The target was a Toprim domain-containing protein, possibly a single domain of it, with the sequence: MTNQEVEEELIKLLKENNDKQVIVEGKRDKQALCSFGFKKILTLSKGIYETTEDLKEKEVLILTDFDSEGREIAKKFNSILQPLGYKVDKETRRKVDFMFNKLNIRKIEELRGVLNG

The starting design was an 87-residue minibinder: GLQEMLEEVIRKIARTKLSLKASIAALAQMEADFAAEAASEEGMTPEERADAESAIQTMRDHIEGLKRYLQQKKRDREAYRAGRLPQ

Co-folded model of the target and the binder:
């Protein structure tokens, strides 16, 4: 697949899931996801405890960066939220991860470049 | 203003207490499930055991963080009641 084909699939995937409540690491990540139509974006700026308290729905998508730190954060949220009865959408995260790897990007904020071409 | 900040922190305290109670109950269930699986005839693989222990420790750490967060919000509440901004 070409980079353009991967980008088109990634845009489609994100737009198909933009009704979901999503956790990202920071403000720049939030701004990037706003461009894909996400409306329920929580950042970790105030820490994991406040982010967890601010969840309004039982389903959550975790889009922390795909470097070692971001993966550790995702694993931590998974370990906290699943026993509390949340549905963590690991499948969508996995699909995004695959496309990021194909595009040789790791940070969610880099999605800004995907839409801008 | 201060009155809106006080009302918000009171709501946060109530919500955090509920989350703490739920997390403590979840930890107890996780520990019980771990003990039962470890004692079963099939037992646990080393990887399964490590994953379960890691998840339990993560929940313990989360509970300790919630306790600290709750105490900070209670301090914020008392500051607001006294007409001060919290530090």
């Amino acid at each position: 697949m070409t980079n353009q084909e991967v980008e088109e699939e990634l845009i489609k995937l994100l737009k198909e899931n933009n009704d979901k409540q999503v956790i990202v690491e920071g403000k720049r990540d939030k701004q990037a996801l706003c461009s894909f139509g996400f409306k329920k974006i929580l950042t970790l700026s105030k820490g994991i405890y406040e982010t967890t308290e601010d969840l309004k729905e039982k389903e959550v998508l975790i889009l922390t960066d795909f470097d070692s730190e971001g993966r550790e954060i995702a694993k931590k949220f998974n370990s906290i939220l699943q026993p509390l009865g949340y549905k963590v959408d690991k499948e969508t995260r996995r699909k995004v991860d695959f496309m990021f790897n194909k595009l040789n990007i790791r940070k969610i904020e880099e999605l800004r470049g995907v839409l801008n071409g | 203003g201060l009155q809106e900040m006080l009302e918000e922190v009171i709501r946060k305290i109530a919500r955090t207490k509920l989350s703490l109670k739920a997390s403590i109950a979840a930890l107890a269930q996780m520990e019980a499930d771990f003990a039962a699986e470890a004692a079963s005839e099939e037992g646990m693989t080393p990887e399964e055991r490590a994953d379960a222990e890691s998840a339990i420790q993560t929940m313990r750490d989360h509970i300790e963080g919630l306790k600290r967060y709750l105490q900070q919000k209670k301090r914020d509440r008392e500051a607001y009641r006294a007409g001060r901004l919290p530090q």

The site lay on target helices. One side was largely acidic, with E50, E53 and D54 beside Y49 and T52; the other offered nonpolar I80, P83 and L84 next to K76 and S79. From the binder's first helix, K12, R15 and S19 made polar contacts with the acidic side, while A26 and M30 rested on target P83. The second helix contributed T58, M59, H62 and Y69. All structures and outcomes here were computed, with no affinity measured by experiment. Each mutant was built on the best design so far, the incumbent, and compared with it.

The replacement A55->Y, in the second helix, ranked lower than the start. Alanine had only grazed target S79, whereas tyrosine lay against S79 and P83. However, binder T58 lost its packing on target I80, so the ring may have gained its contacts at a neighbour's expense.

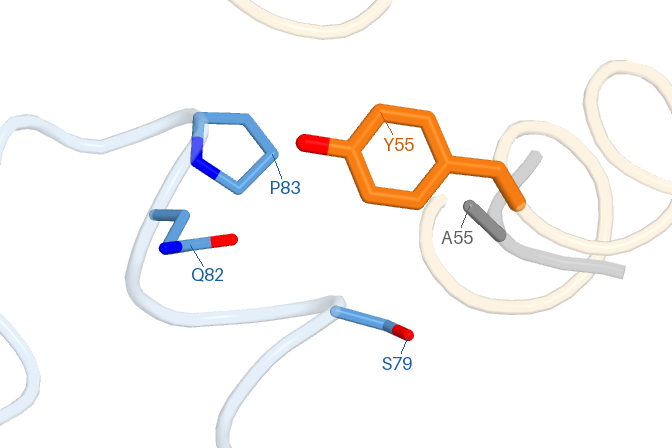
A55->Y is shown near target S79, Q82 and P83, with the old side chain gray, the new one orange and target residues blue. Here and below, any dashes link polar atoms that lie close in one sampled model; the description keeps to bonds found in a majority of the models.

With M30->F, predicted affinity decreased sharply. Methionine had rested on target P83, and the mutant could not be placed reliably on the target. A rigid ring perhaps did not fit where a flexible chain had.

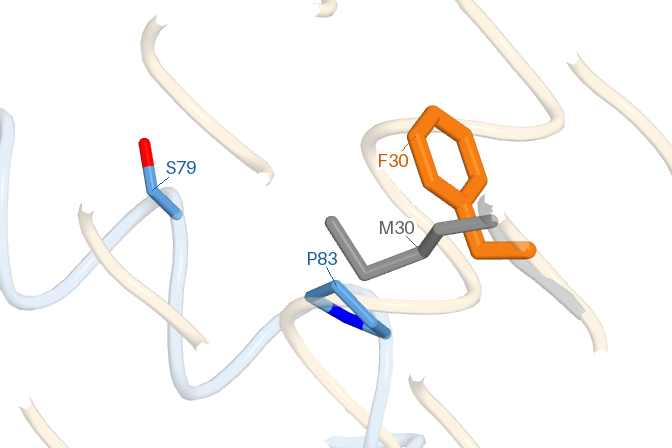
M30->F is laid onto the earlier pose beside target S79 and P83.

A mutant combining A26->Y, G65->F and L66->Y ranked far worse. Binder A26 had packed against target P83, while G65 and L66 skimmed target Y49. No dependable pose emerged; the added aromatic bulk plausibly crowded the interface, though no single ring could be blamed.

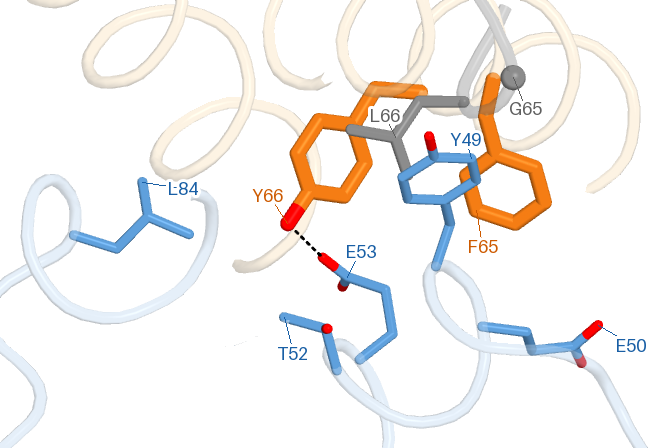
L66->Y and G65->F appear with target Y49, E50, T52, E53 and L84.

Together, R15->Q, D61->E and L66->F ranked much lower. Neutral glutamine could not reproduce the salt bridge from binder R15 to target D54, and the other replacements enlarged residues at the fringe of target Y49. With the binding geometry uncertain, their effects could not be separated.

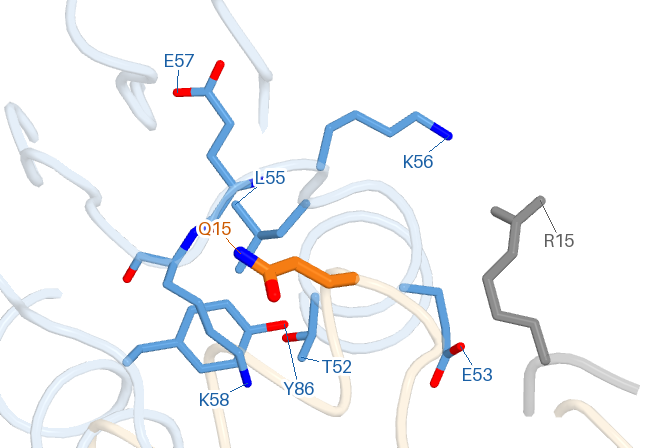
R15->Q is laid onto the earlier pose near target E53, K56 and E57.

Predicted affinity increased with H62->Y, and this mutant became the incumbent. Histidine had contacted target Y49, T52 and I80, between the two sides of the site. Tyrosine kept Y49 and I80, and binder R15 gained packing on target E53. The larger ring probably suited these aromatic and aliphatic neighbours better than the more polar imidazole did.

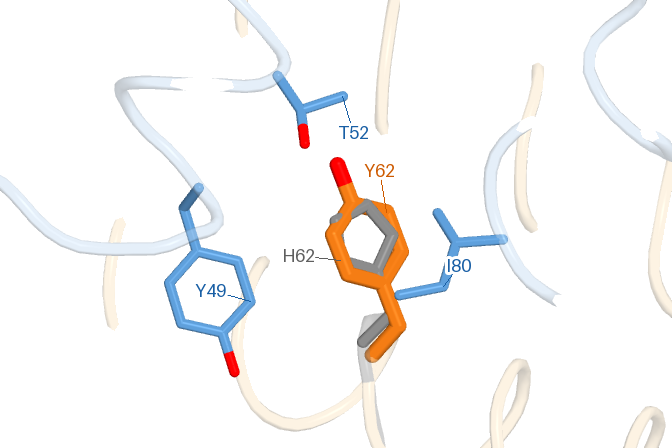
H62->Y is shown among target Y49, T52 and I80.

The combination A26->K, S54->N and Y62->R ranked far below the new incumbent. The binder shifted: residue 26 left target P83 for a salt bridge with target D54, which binder R15 no longer reached. Binder R62 traded target Y49 and I80 for T52, E53 and Y86, hydrogen bonding to T52, while binder N54 stayed peripheral. The new polar contacts apparently did not repay the lost nonpolar packing.

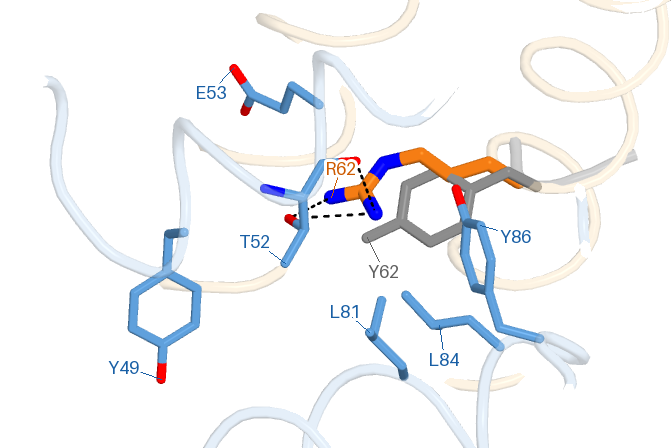
Y62->R appears near target T52, E53 and Y86, with the old binder laid onto the new pose.

On its own, Y62->N caused a large decrease in predicted affinity. Asparagine still touched target Y49 and I80, but a small polar amide presumably covered them poorly. Binder L66 also slid from target Y49 to E53, and binder R15 lost its bridge to target D54, although binder D51 gained one to target K75.

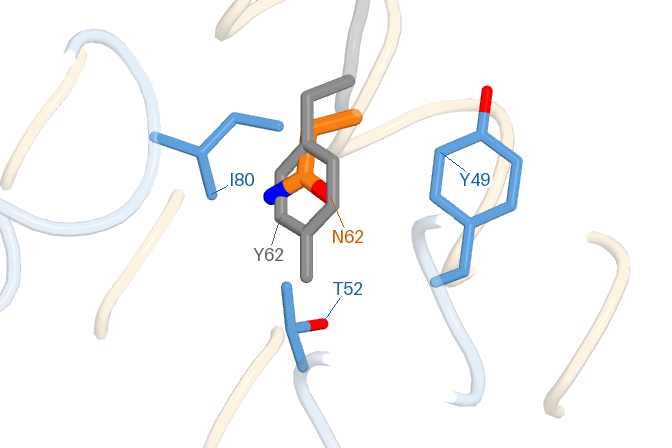
Y62->N is drawn with target Y49, T52 and I80.

The mutant M59->R ranked far worse. Methionine had lain across target I80 and P83; arginine packed on I80 and L84 and hydrogen bonded to the I80 backbone. Binder K73 gained a salt bridge to target E50, while binder R15 and T58 parted from target D54 and K76, respectively. Bringing a charge onto the nonpolar patch was a likely cost.

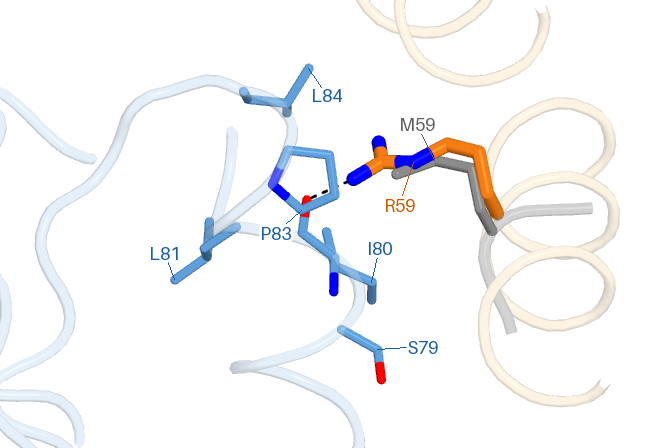
M59->R is shown against target I80, P83 and L84.

One position earlier, T58->Q ranked lower. Threonine had contacted target K76, S79 and I80, and glutamine retained K76 and S79 but not I80. Binder M59 picked up target L84, and the bridge from binder R15 to target D54 disappeared. A longer chain with a polar tip seemed a poorer partner for I80.

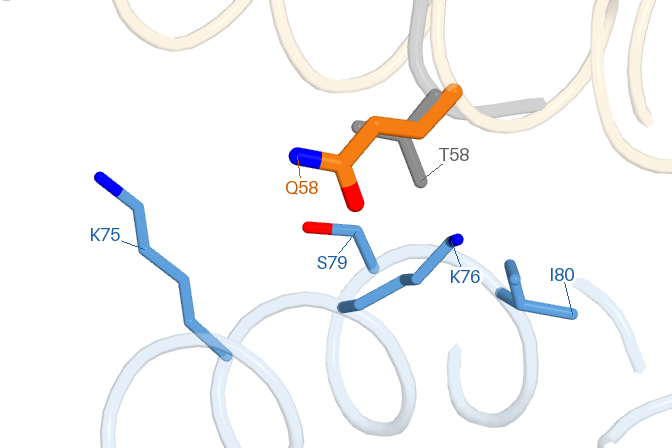
T58->Q appears beside target K75, K76, S79 and I80.

When A26->G, T58->V and Y62->R were combined, predicted affinity fell steeply. No trustworthy pose was found. Glycine removed the methyl group facing target P83 and tends to destabilize helices, arginine removed the ring at target Y49 and I80, and valine's own effect remained hidden.

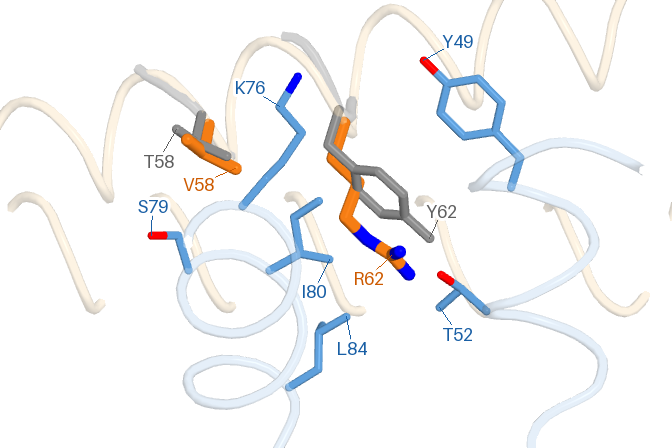
Y62->R and T58->V are laid onto the earlier pose near target Y49, T52, S79 and I80.

The set R15->Y, T16->M and Y62->Q ranked much worse. In the incumbent, R15 had formed salt bridges with target E53 and D54, and T16 had hydrogen bonded to E53. The mutant gave up that charge, that hydroxyl and the ring at 62 all at once, and its position on the target was unresolved.

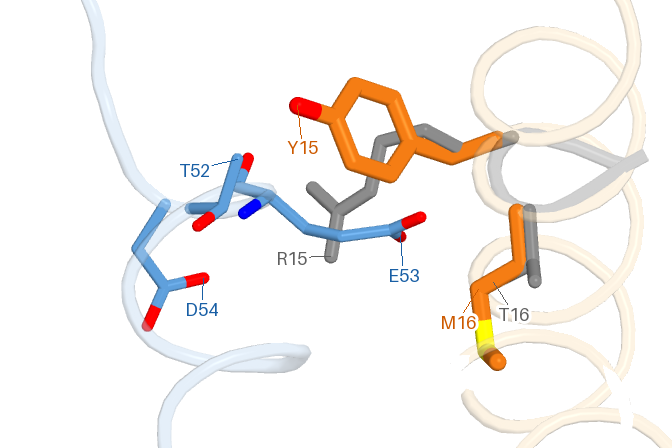
R15->Y and T16->M are laid onto the earlier pose beside target T52, E53 and D54.

Introducing R15->Y, T58->W and M59->I lowered the ranking greatly. The model settled on no convincing arrangement. Besides the charge lost at 15, a bulky indole next to a branched isoleucine may have spoiled the fit that binder T58 and M59 had made around target I80.

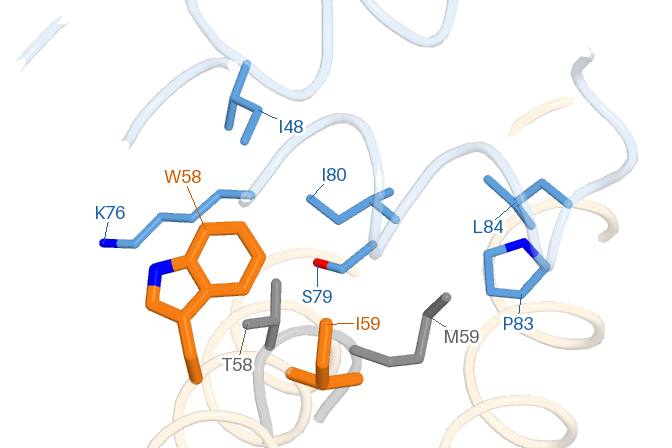
T58->W and M59->I are drawn with target K76, S79, I80 and P83.

After Y62->F the ranking was essentially unchanged, and tyrosine was retained. Phenylalanine kept the packing on target Y49 and I80 and added T52. This suggested that the ring, more than its hydroxyl, accounted for tyrosine's advantage.

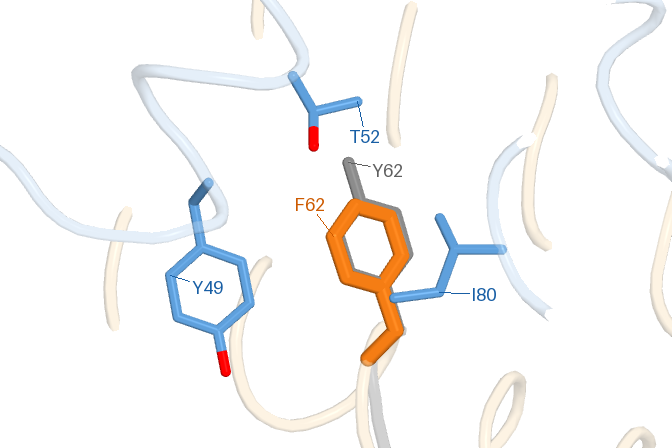
Y62->F is shown among target Y49, T52 and I80.

A mutant carrying R15->K, L20->I and T58->I ranked higher, and all three replacements passed into the incumbent. Binder I58 let go of target K76 but set a branched hydrocarbon against S79 and I80. Binder K15 still packed on target E53, shedding both arginine's salt bridges and its closeness to the like-charged target K56; residue 20 made no lasting contact before or after. Elsewhere, binder Y62 gained a hydrogen bond to target T52, while target E53 gained packing from binder L66 and a backbone hydrogen bond with binder T16. Better nonpolar matching and reduced repulsion were both plausible, but neither was isolated.

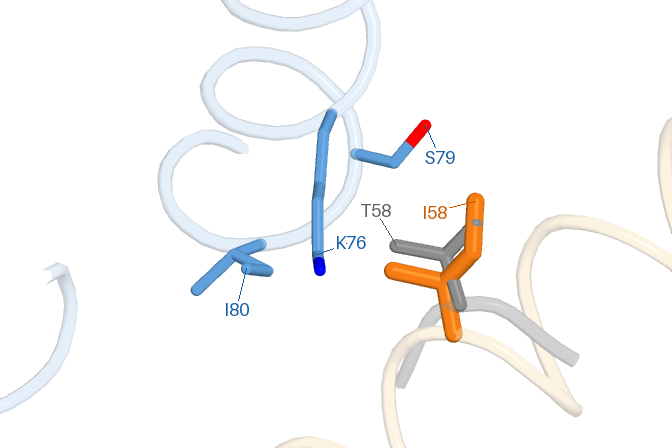
T58->I appears beside target K76, S79 and I80.

Predicted affinity decreased with T16->Y. Threonine had hydrogen bonded to target E53 through both side chain and backbone, whereas tyrosine merely leaned on it. Binder K15 found the E53 backbone, but binder Y62 lost its bond to target T52 and binder L66 its packing on E53. A short hydroxyl side chain appeared the better match for this carboxylate.

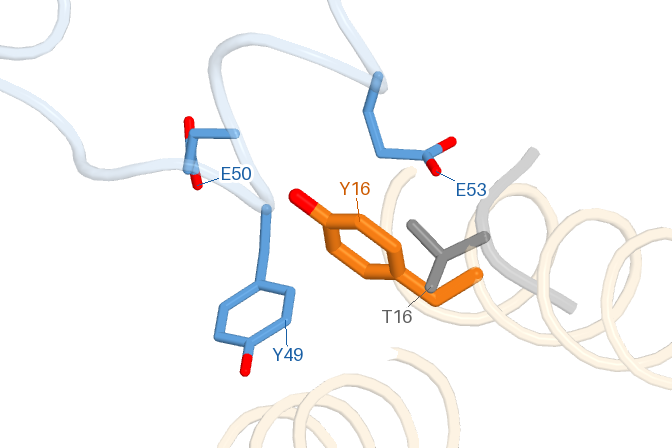
T16->Y is drawn with target Y49, E50 and E53.

The replacements I24->K, A28->P and Y62->H together ranked worse. Histidine preserved the packing on target Y49, T52 and I80 but not the hydrogen bond to T52. Binder positions 24 and 28 had no stable target contact, yet proline may have distorted the first helix, consistent with binder A26 leaving target P83.

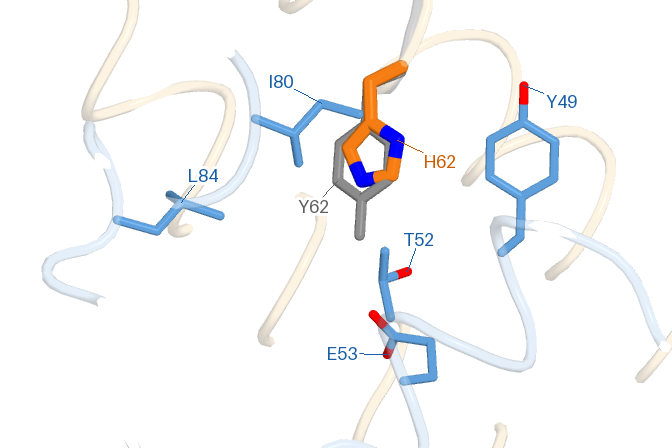
Y62->H is shown near target Y49, T52 and I80.

With K15->L, R68->L and Y69->L, the design ranked lower. Binder Y69 had packed on target Y49 and E50 and hydrogen bonded to E50; leucine kept only the E50 packing. Binder L15 scarcely reached target E53, and residue 68 lost its slight touch on target Y49. The links from binder K12 to target E50 and from the Y62 hydroxyl to target T52 also broke, suggesting a general loosening along the acidic side.

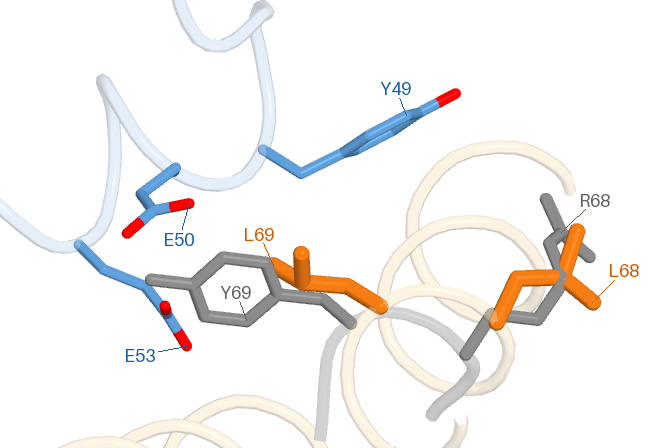
Y69->L and R68->L appear with target Y49, E50 and E53.

Combining Y62->R, L66->R and R68->K greatly decreased predicted affinity. Binder Y62 and L66 had both packed against target Y49, and with arginines in their place no reliable complex was obtained. The nearby target acids apparently did not make positive charge a substitute for that packing.

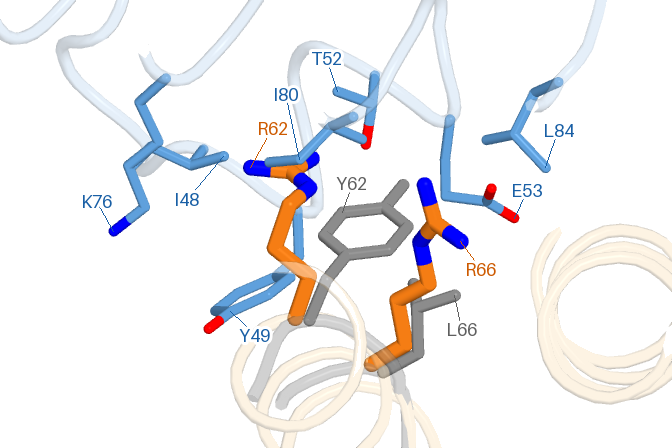
Y62->R and L66->R are laid onto the earlier pose near target Y49, T52, E53 and I80.

The mutant with S19->N, M59->W and D61->I ranked far lower. Binder N19 preserved the hydrogen bond to target E53, and I61 remained marginal to target Y49. Tryptophan, however, covered target P83 and L84 instead of I80 and P83, and binder I58 came away from target S79 and I80. At target E53, binder T16 lost its backbone hydrogen bond as binder K15 gained a bond. Uncovering I80 was the likeliest cost.

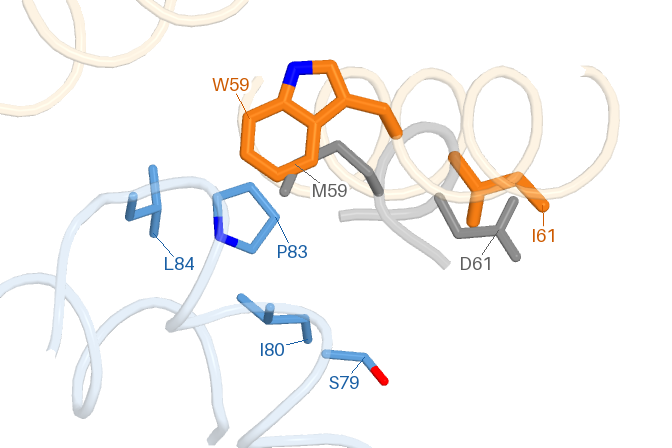
M59->W and D61->I are drawn with target S79, I80, P83 and L84.

The best design overall carried R15->K, L20->I, T58->I and H62->Y. It ranked far higher than the start, with a confidently predicted interface, and its sequence was: GLQEMLEEVIRKIAKTKLSIKASIAALAQMEADFAAEAASEEGMTPEERADAESAIQIMRDYIEGLKRYLQQKKRDREAYRAGRLPQ

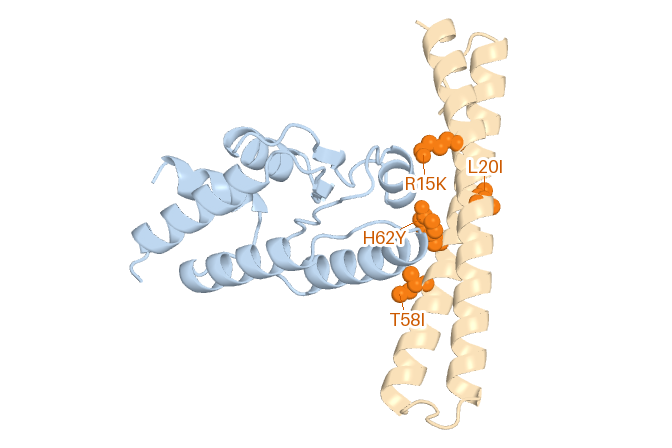
The final complex is shown with the target pale blue, the binder pale orange and the side chains that differ from the start as orange spheres.

For this target, the predictions favored a closely fitted nonpolar centre with a polar flank. Binder position 62 did best with a six-membered aromatic ring spanning target Y49 and I80, tyrosine and phenylalanine ranking alike where compared. Around it, binder I58 and M59 covered target I80, small A26 and flexible M30 met target P83, and L66 lay on target Y49 and E53. On the flank, binder T16 and S19 hydrogen bonded to target E53, while Y69, K12 and K73 engaged target E50 through a hydroxyl and positive charges. A salt bridge from binder position 15 was dispensable in the best design.

The predictions disfavored an amide or a charge at binder position 62, glutamine at 58, arginine at 59, and new aromatic bulk at 16, 30 or 55. Combinations that put large rings at 26, 58, 59, 65 or 66 also fared poorly, though individual blame was uncertain. Keeping target Y49, I80 and P83 snugly covered appeared to matter more than adding contacts around them.